Nanobody changes against a DUF695 domain-containing protein

Target, a DUF695 domain-containing protein from Burkholderiaceae: MGILKWLTVTLAFAACTAASAAPEEKAWEVLAAKDSAGNVRRIVRYRSDLPTWVQKASFASLVVISWPSGSPGGMPTKSESEQHYAFEDSLQAAEEWERTAVLAAAVTGEGKVQWHFLARSHDEFMRVLNKTLQGKPRLPITISLEKDPQWSNYRSFAGAR

Starting nanobody, numbered sequentially along its chain: EVQLQASGGGLVQAGGSLRLSCAASGRTSRIYAMAWFRQAPGKEREFVTAIIRSTGSTSYTDSVKGRFTISRDNAKNTVYLEMNSLKPEDTAVYYCATRTFGSGSFLDMELFYYYWGQGTQVTVSS

The predicted pose of the binder on its target:
């Protein structure tokens, strides 16, 4: 009867120490279109990934908010841009806090800024919007309320969704 | 809202050093990146450096690489700018700024910085 010898092979895996940083925030992608002189004429910002609570079956509403720009060449001035981003930040924060919508894309140029929201419903979106605007000067915005159960609008920015 | 308070400016001799601070308050959890811009007399405001809050990734304009270092203290919602080997050309008002949307692209684009501090004067004598 042969004696069985056990060989223990210890595989030393290099421990790839994951950085102890917090989980990465979901990223935005930025596309800039330039004219032949190199001037930026259009900027598209879109979410490359959405929060996990934003599910296609529940977020079948599309809200597009447009804010015209008066600037020559169709890009906002610094002052206009500050107003646009103040509005964007306050609304995005309010909708995300209530989990009623997410800002999926923003397009700047050609005489306007347009914000594209994926929303649970138009009514919930408008409730949060009106609450956010309460007590503030009237803004030069127009609002389009659409159904988009296939996320065709978001997919046109994100390429594969 | 985010409020930014920049400090630490002053007068230094060429070759000297300064440390700037920018403290953020308000809705700081939404800050993605913090940056320093500067405006010299008679010039457009220009990008100096930025740091991404979550990763610590940095970007520098070429004229300050190797001389300036940005760092962060996320617990205090503060960024620092260590400025070494200062030159008269570094004379400017230095502004800190934040952006809330999360992209590492175009960190040098002023249009994407949304909340701004009042600025702090840096003067480098020859």
């Amino acid at each position: 009867m042969g004696i069985l010898k056990w060989l223990t092979v210890t595989l030393a895996f290099a421990a790839c120490t994951a950085a102890s940083a917090a989980p990465e925030e979901k990223a935005w992608e930025v596309l800039a279109a330039k004219d032949s002189a190199g001037n930026v004429r259009r900027i598209v910002r879109y979410r490359s990934d959405l929060p996990t609570w934003v599910q296609k079956a529940s977020f079948a509403s599309l809200v597009v908010i447009s804010w015209p720009s008066g600037s020559p060449g169709g890009m906002p001035t610094k002052s206009e841009s500050e107003q646009h981003y103040a509005f964007e930040d306050s609304l995005q924060a309010a909708e995300e806090w209530e989990r009623t919508a997410v800002l999926a894309a923003a397009v700047t140029g050609e005489g306007k800024v347009q914000w594209h929201f994926l929303a649970r419903s138009h009514d919930e979106f408008m409730r949060v919007l009106n609450k956010t605007l309460q007590g503030k000067p009237r803004l030069p915005i127009t609002i389009s309320l659409e159904k988009d159960p296939q996320w065709s609008n978001y997919r046109s920015f994100a390429g594969a969704r | 809202e985010v409020q930014l308070q920049a400090s630490g400016g002053g007068l230094v001799q060429a070759g000297g050093s300064l440390r700037l601070s920018c403290a953020a308050s308000g809705r700081t959890s939404r800050i993605y990146a913090m940056a320093w811009f500067r405006q010299a007399p008679g010039k457009e405001r220009e990008f100096v450096t930025a740091i991404i809050r979550s990763t610590g990734s940095t970007s520098y304009t070429d004229s300050v690489k190797g001389r300036f270092t940005i760092s962060r203290d996320n617990a205090k919602n503060t960024v620092y700018l260590e400025m070494n080997s200062l030159k008269p050309e570094d004379t400017a008002v230095y502004y800190c700024a934040t952006r809330t949307f999360g992209s590492g692209s175009f960190l040098d684009m002023e249009l994407f910085y949304y909340y701004w501090g009042q600025g702090t004067q840096v003067t480098v004598s020859s």

All structures and effects on binding here come from a computer model's assessment of the interface, and none has been measured.

What happens when the binder's Phe101 changes to Asn and Tyr115 to Arg?

Prediction: The pair is expected to reduce affinity. Both sit in CDR3, the main binding loop. Phe101 rests against the target's Trp28, Val30 and Arg45, while Tyr115 touches and hydrogen bonds to target Asp89. The variant cannot be placed reliably, but Asn probably covers less of that largely nonpolar patch than a phenyl ring does. The starting design stays.

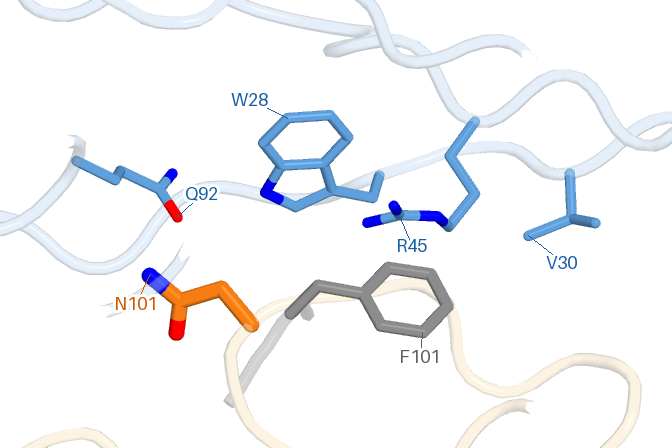
Phe101 to Asn, with the old side chain gray, the new one orange, and target residues including Trp28, Val30 and Arg45 blue. The close-ups each come from a single predicted structure, whose polar contacts are dashed; the text goes by what most predictions agree on, which may be fewer bonds.

How does the binder fare with Ser103 to Tyr and Tyr114 to Met?

Prediction: A large drop in affinity is expected, so neither change is kept. In CDR3, Ser103 lies against target Trp28 and hydrogen bonds to its backbone, and Tyr114 leans on target Tyr85 and Asp89. The new contacts are uncertain. A ring at 103 may crowd a close backbone approach, though either change could be responsible.

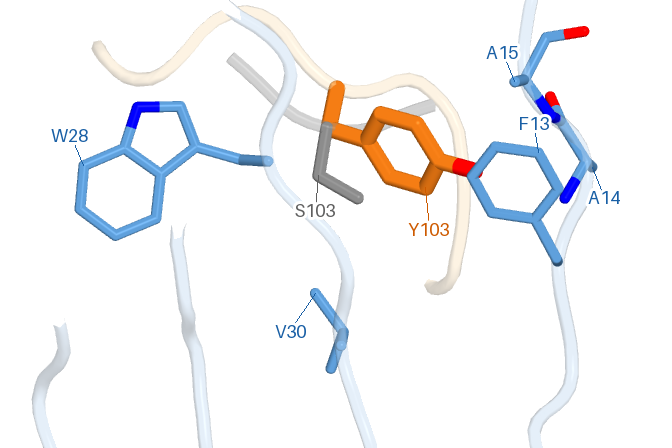
Ser103 to Tyr, with target residues including Trp28 and Val30.

What follows from Gly102 to Ser, Gly104 to Phe and Phe106 to Gly in CDR3?

Prediction: Together they are expected to reduce affinity sharply. In the starting design, Gly102 forms a backbone-to-backbone hydrogen bond with target Trp28, Gly104 has no lasting contact, and Phe106 covers target Val30 and Ala32. No dependable binding position emerges for the variant. Removing a hydrophobic ring while replacing two flexible glycines could both uncover that patch and reshape the loop.

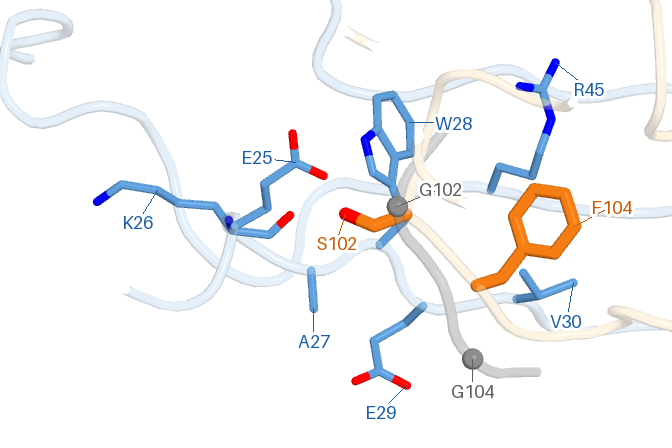
Gly102 to Ser and Gly104 to Phe, overlaid on the earlier design's pose near target Lys26, Trp28 and Val30.

What if CDR3 takes Ser103 to Gly, Leu111 to Ser and Tyr114 to Asn?

Prediction: Expected affinity falls far below that of the starting design. The changes shorten side chains that meet the target: Ser103 at its Trp28, Tyr114 at its Tyr85 and Asp89, and Leu111, only lightly, around its Ile43 and Met75. The combined loss of surface may be the cause, but the new arrangement is too uncertain to tell.

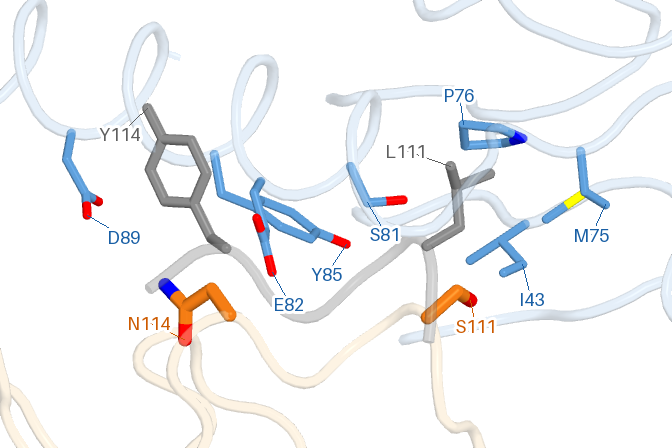
Tyr114 to Asn and Leu111 to Ser, with target residues including Ile43, Met75, Tyr85 and Asp89.

What do Ser103 to Trp and Tyr115 to Lys do for the binder?

Prediction: They are expected to reduce affinity greatly and are set aside. Both original residues make hydrogen bonds, Ser103 to the backbone of target Trp28 and Tyr115 to target Asp89. Lys could in principle pair with that aspartate, but no trustworthy structure shows it doing so, and Trp may be too bulky to stand in for serine.

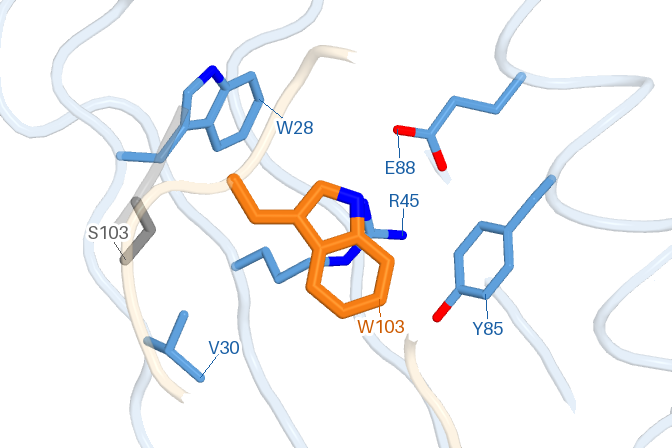
Ser103 to Trp, with target residues including Trp28, Val30 and Arg45.

How does the binder respond to Phe112 to Tyr, Tyr114 to Phe and Tyr115 to Arg?

Prediction: This round is expected to reduce affinity steeply. Phe112 in CDR3 nestles among the target's Val30, Ile43, Arg45 and Tyr85, where an added hydroxyl may be hard to bury. The other changes remove both tyrosines that touch target Asp89. With the variant's placement unresolved, the loss cannot be traced to one change.

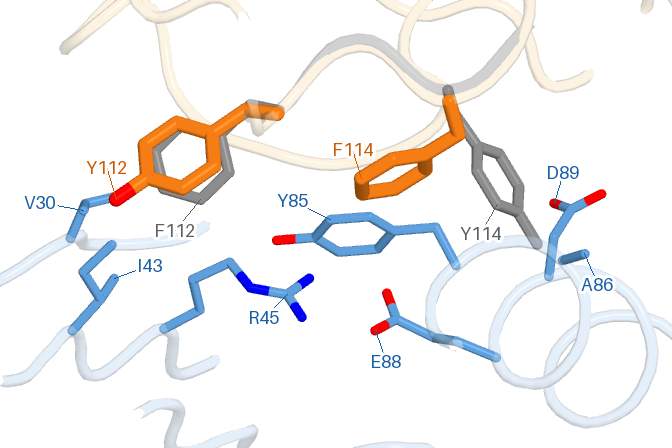
Phe112 to Tyr and Tyr114 to Phe, overlaid on the earlier design's pose near target Val30, Ile43, Tyr85 and Asp89.

What is the effect of the binder's Tyr114 to Trp alone?

Prediction: It is expected to reduce affinity. Tyr114 lies against Tyr85 and Asp89 on a target helix, and the model finds no convincing fit with Trp there. Since nothing else changes, a reasonable inference is that the larger ring system suits this spot poorly.

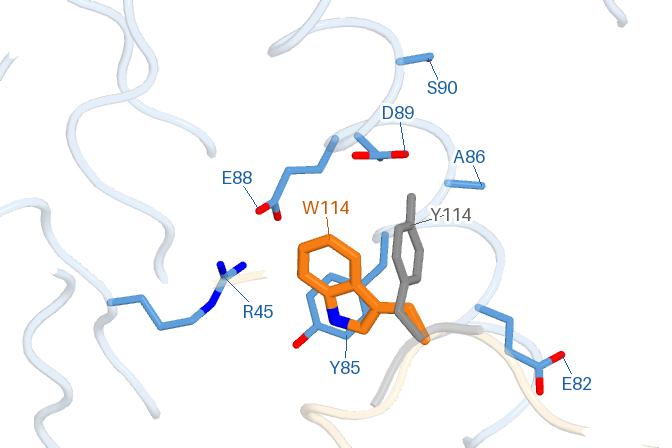
Tyr114 to Trp, with target residues including Tyr85, Ala86 and Asp89.

What comes of changing the binder's Arg30 to Tyr and Phe106 to Tyr?

Prediction: Much weaker binding is expected, leaving the starting sequence as the best design so far. Arg30, in CDR1, forms a salt bridge with target Asp89 and touches target Ala93. Tyr cannot supply that charge, and at 106 it adds a polar group to a ring facing the target's nonpolar Val30 and Ala32. Where either tyrosine settles is unclear.

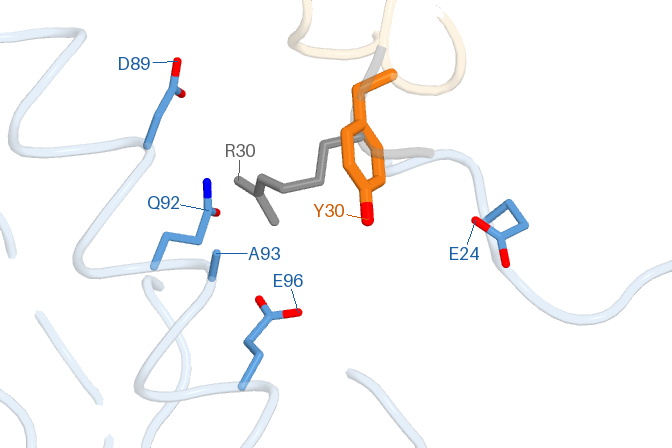
Arg30 to Tyr, with target residues including Asp89, Gln92 and Ala93.

What is the effect of the binder's Tyr114 to Gln alone?

Prediction: It is expected to enhance affinity, and this becomes the best design so far. Gln114 still rests on target Tyr85 but leaves Asp89, and the binder shifts. Its Leu111 now presses against target Ile43 and makes a backbone hydrogen bond to target Tyr85. In exchange, binder Arg30 leaves target Ala93, Ser105 eases away from target Val30, and Ser103 loses its hydrogen bond to target Trp28. A slimmer, flexible polar side chain may let the loop settle better. Met and Asn at 114 came only with other changes, so their own effects are unknown.

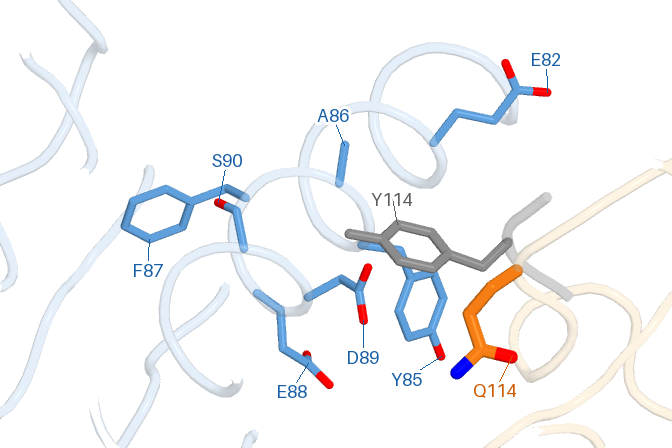
Tyr114 to Gln, with target residues including Glu82, Tyr85 and Asp89.

With Gln114 in place, what do the binder changes Thr55 to Ile, Phe112 to Met and Tyr113 to Leu bring?

Prediction: They are expected to reduce affinity markedly and are dropped. Thr55 in CDR2 has no stable contact and Tyr113 only brushes target Tyr85, whereas Phe112 sits against the target's Val30, Ile43 and Arg45. Disturbed packing or an altered loop shape could explain the loss, but there is no reliable complex to distinguish them.

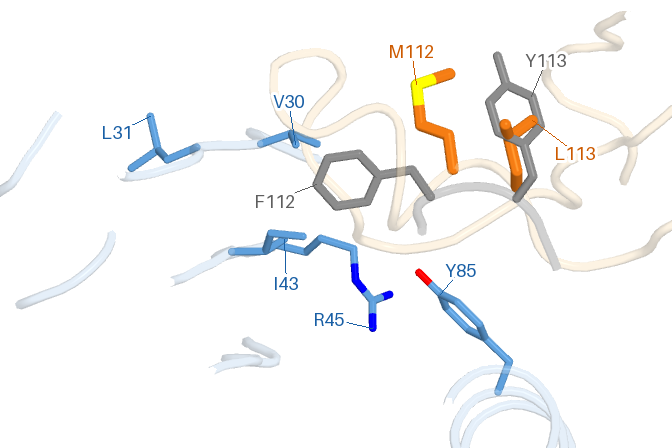
Phe112 to Met and Tyr113 to Leu, overlaid on the earlier design's pose near target Val30, Ile43, Arg45 and Tyr85.

What if the binder instead takes Arg30 to Glu, Thr55 to Met and Leu111 to Phe?

Prediction: Affinity is expected to be far lower than in the best design so far. Glu30 replaces the salt-bridge partner of target Asp89 with a like charge, and Phe may not fit where Leu111 meets target Ile43 and Tyr85. Thr55 has no regular contact to lose. These explanations are tentative because the variant has no clear binding position.

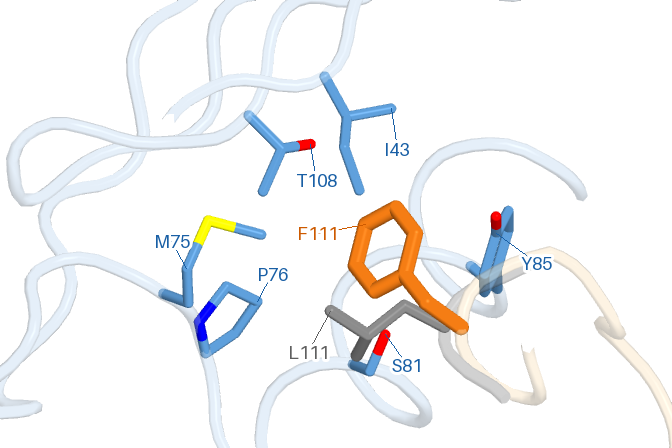
Leu111 to Phe, with target residues including Ile43, Met75 and Tyr85.

How do Gly102 to Ser and Met109 to Leu in CDR3 play out?

Prediction: The pair is expected to enhance affinity, and both are carried forward. In the Gln114 design, Gly102 only grazes the target's Lys26, Ala27 and Trp28. Ser102 hydrogen bonds to the backbone of target Lys26 and pairs backbone to backbone with Trp28. Leu109 keeps Met109's contact with target Val40 but not with Ile43. The hydrogen bonds plausibly fasten the loop to the target strand, although neither change is tested alone.

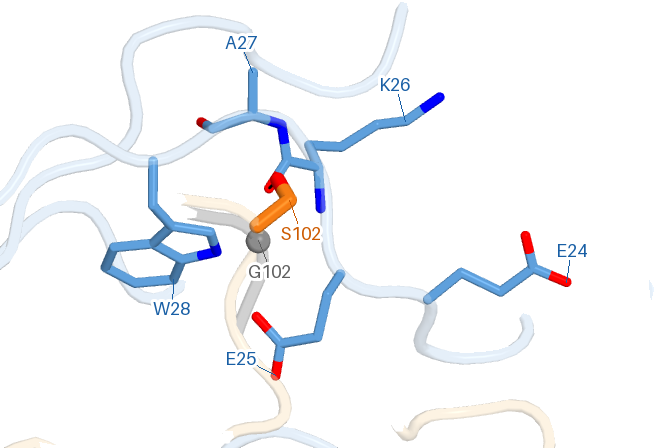
Gly102 to Ser, with target residues including Lys26, Ala27 and Trp28.

What happens with Ser102 to Gly, Ser105 to Lys and Gln114 to Tyr in the binder?

Prediction: A large reduction in affinity is expected, so the set is not kept. It undoes two earlier changes, removing the serine that bonds to target Lys26 and Trp28 and the glutamine beside target Tyr85. Ser105 merely skims target Val30. The reversals seem the likelier cause, though the variant's contacts cannot be established.

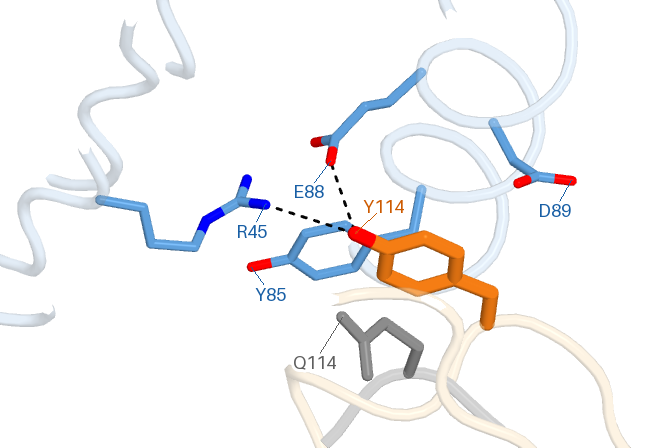
Gln114 to Tyr, with target Arg45, Tyr85, Glu88 and Asp89.

What about Ser105 to Lys, Leu111 to Val and Phe112 to Leu in CDR3?

Prediction: This combination is expected to enhance affinity and becomes the best design so far. Val111 keeps the backbone hydrogen bond to target Tyr85 and contacts Met75 instead of Ile43. Leu112 holds on to target Ile43 and Arg45 but gives up Val30. Lys105 has only glancing contact with target Glu29 and Val30. Elsewhere, binder Ser103 regains its hydrogen bond to target Trp28, while contacts of Ser103 with target Val30 and Phe106 with target Leu31 disappear. Compact branched side chains may seat the loop better, but the credit belongs to the set.

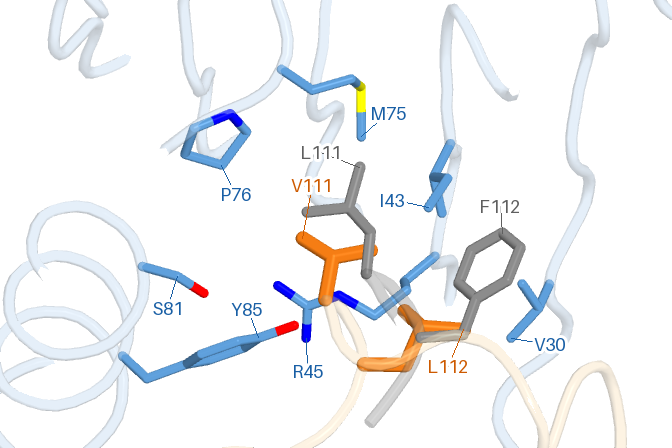
Leu111 to Val and Phe112 to Leu, with target residues including Ile43, Arg45, Met75 and Tyr85.

How does the binder fare with Arg30 to Ser?

Prediction: Affinity is expected to stay about the same, and Arg30 is retained. Ser30 loses the salt bridge to target Asp89 and finds no lasting partner. Binder Phe106 recovers its contact with target Leu31, while Ser103 loses its hydrogen bond to target Trp28. The salt bridge apparently adds little overall, perhaps because water competes for its charges.

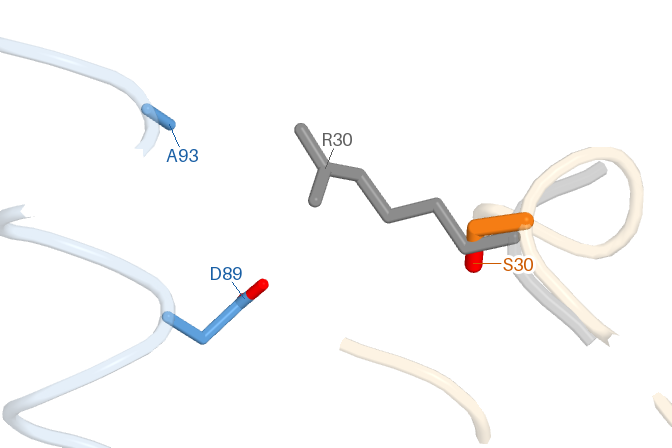
Arg30 to Ser, with target Asp89 and Ala93.

What does Phe106 to Trp do in CDR3?

Prediction: It is expected to reduce affinity, so Phe106 stays. Trp106 keeps the contacts with target Val30 and Ala32 and also reaches Lys34. The contacts therefore do not explain the loss, and touching more of the target is no guarantee of a better prediction.

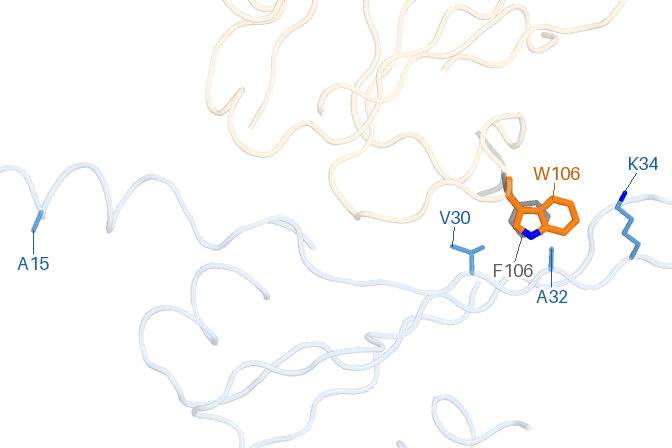
Phe106 to Trp, with target Ala15, Val30, Ala32 and Lys34.

The best design overall carries Gly102 to Ser, Ser105 to Lys, Met109 to Leu, Leu111 to Val, Phe112 to Leu and Tyr114 to Gln. Together these are expected to enhance affinity greatly over the start, with moderate confidence in the modelled interface.

Final nanobody: EVQLQASGGGLVQAGGSLRLSCAASGRTSRIYAMAWFRQAPGKEREFVTAIIRSTGSTSYTDSVKGRFTISRDNAKNTVYLEMNSLKPEDTAVYYCATRTFSSGKFLDLEVLYQYWGQGTQVTVSS

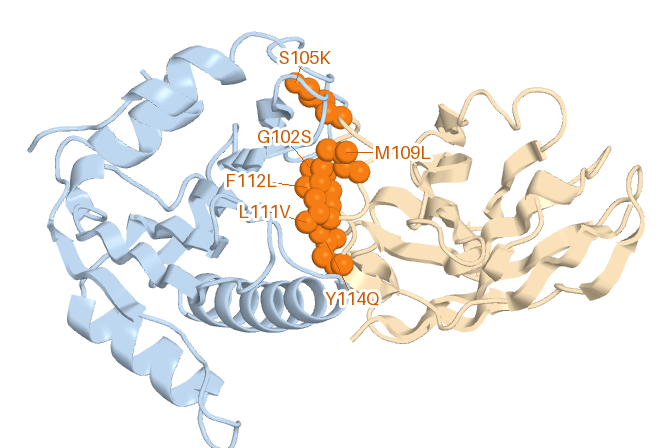
The whole final complex, with the target pale blue, the binder pale orange and side chains that differ from the start as orange spheres.

What does this target want from a binder?

The predictions favor an interface carried by CDR3. Along the target's strands, they favor Phe101 against Trp28, Val30 and Arg45, Phe106 over Val30 and Ala32, and small polar serines at binder positions 102 and 103 that bond to the backbone of target Lys26 and Trp28. Branched hydrophobic side chains follow, with Leu109 on target Val40, Val111 on target Met75, and Leu112 on target Ile43 and Arg45. At the helix, they favor Gln114 against target Tyr85 and retain Tyr115 as a hydrogen-bond partner for target Asp89. The salt bridge from binder Arg30 appears optional.

The clearest things to avoid, each predicted from a single change, are Trp at binder position 106 and Trp or Tyr at 114. Large rings at 103 or 111, positive charges at 115, a negative charge at 30, and removal of the ring at 101 or 106 also accompany weaker predicted binding, but only in combination with other changes, so those warnings are less certain.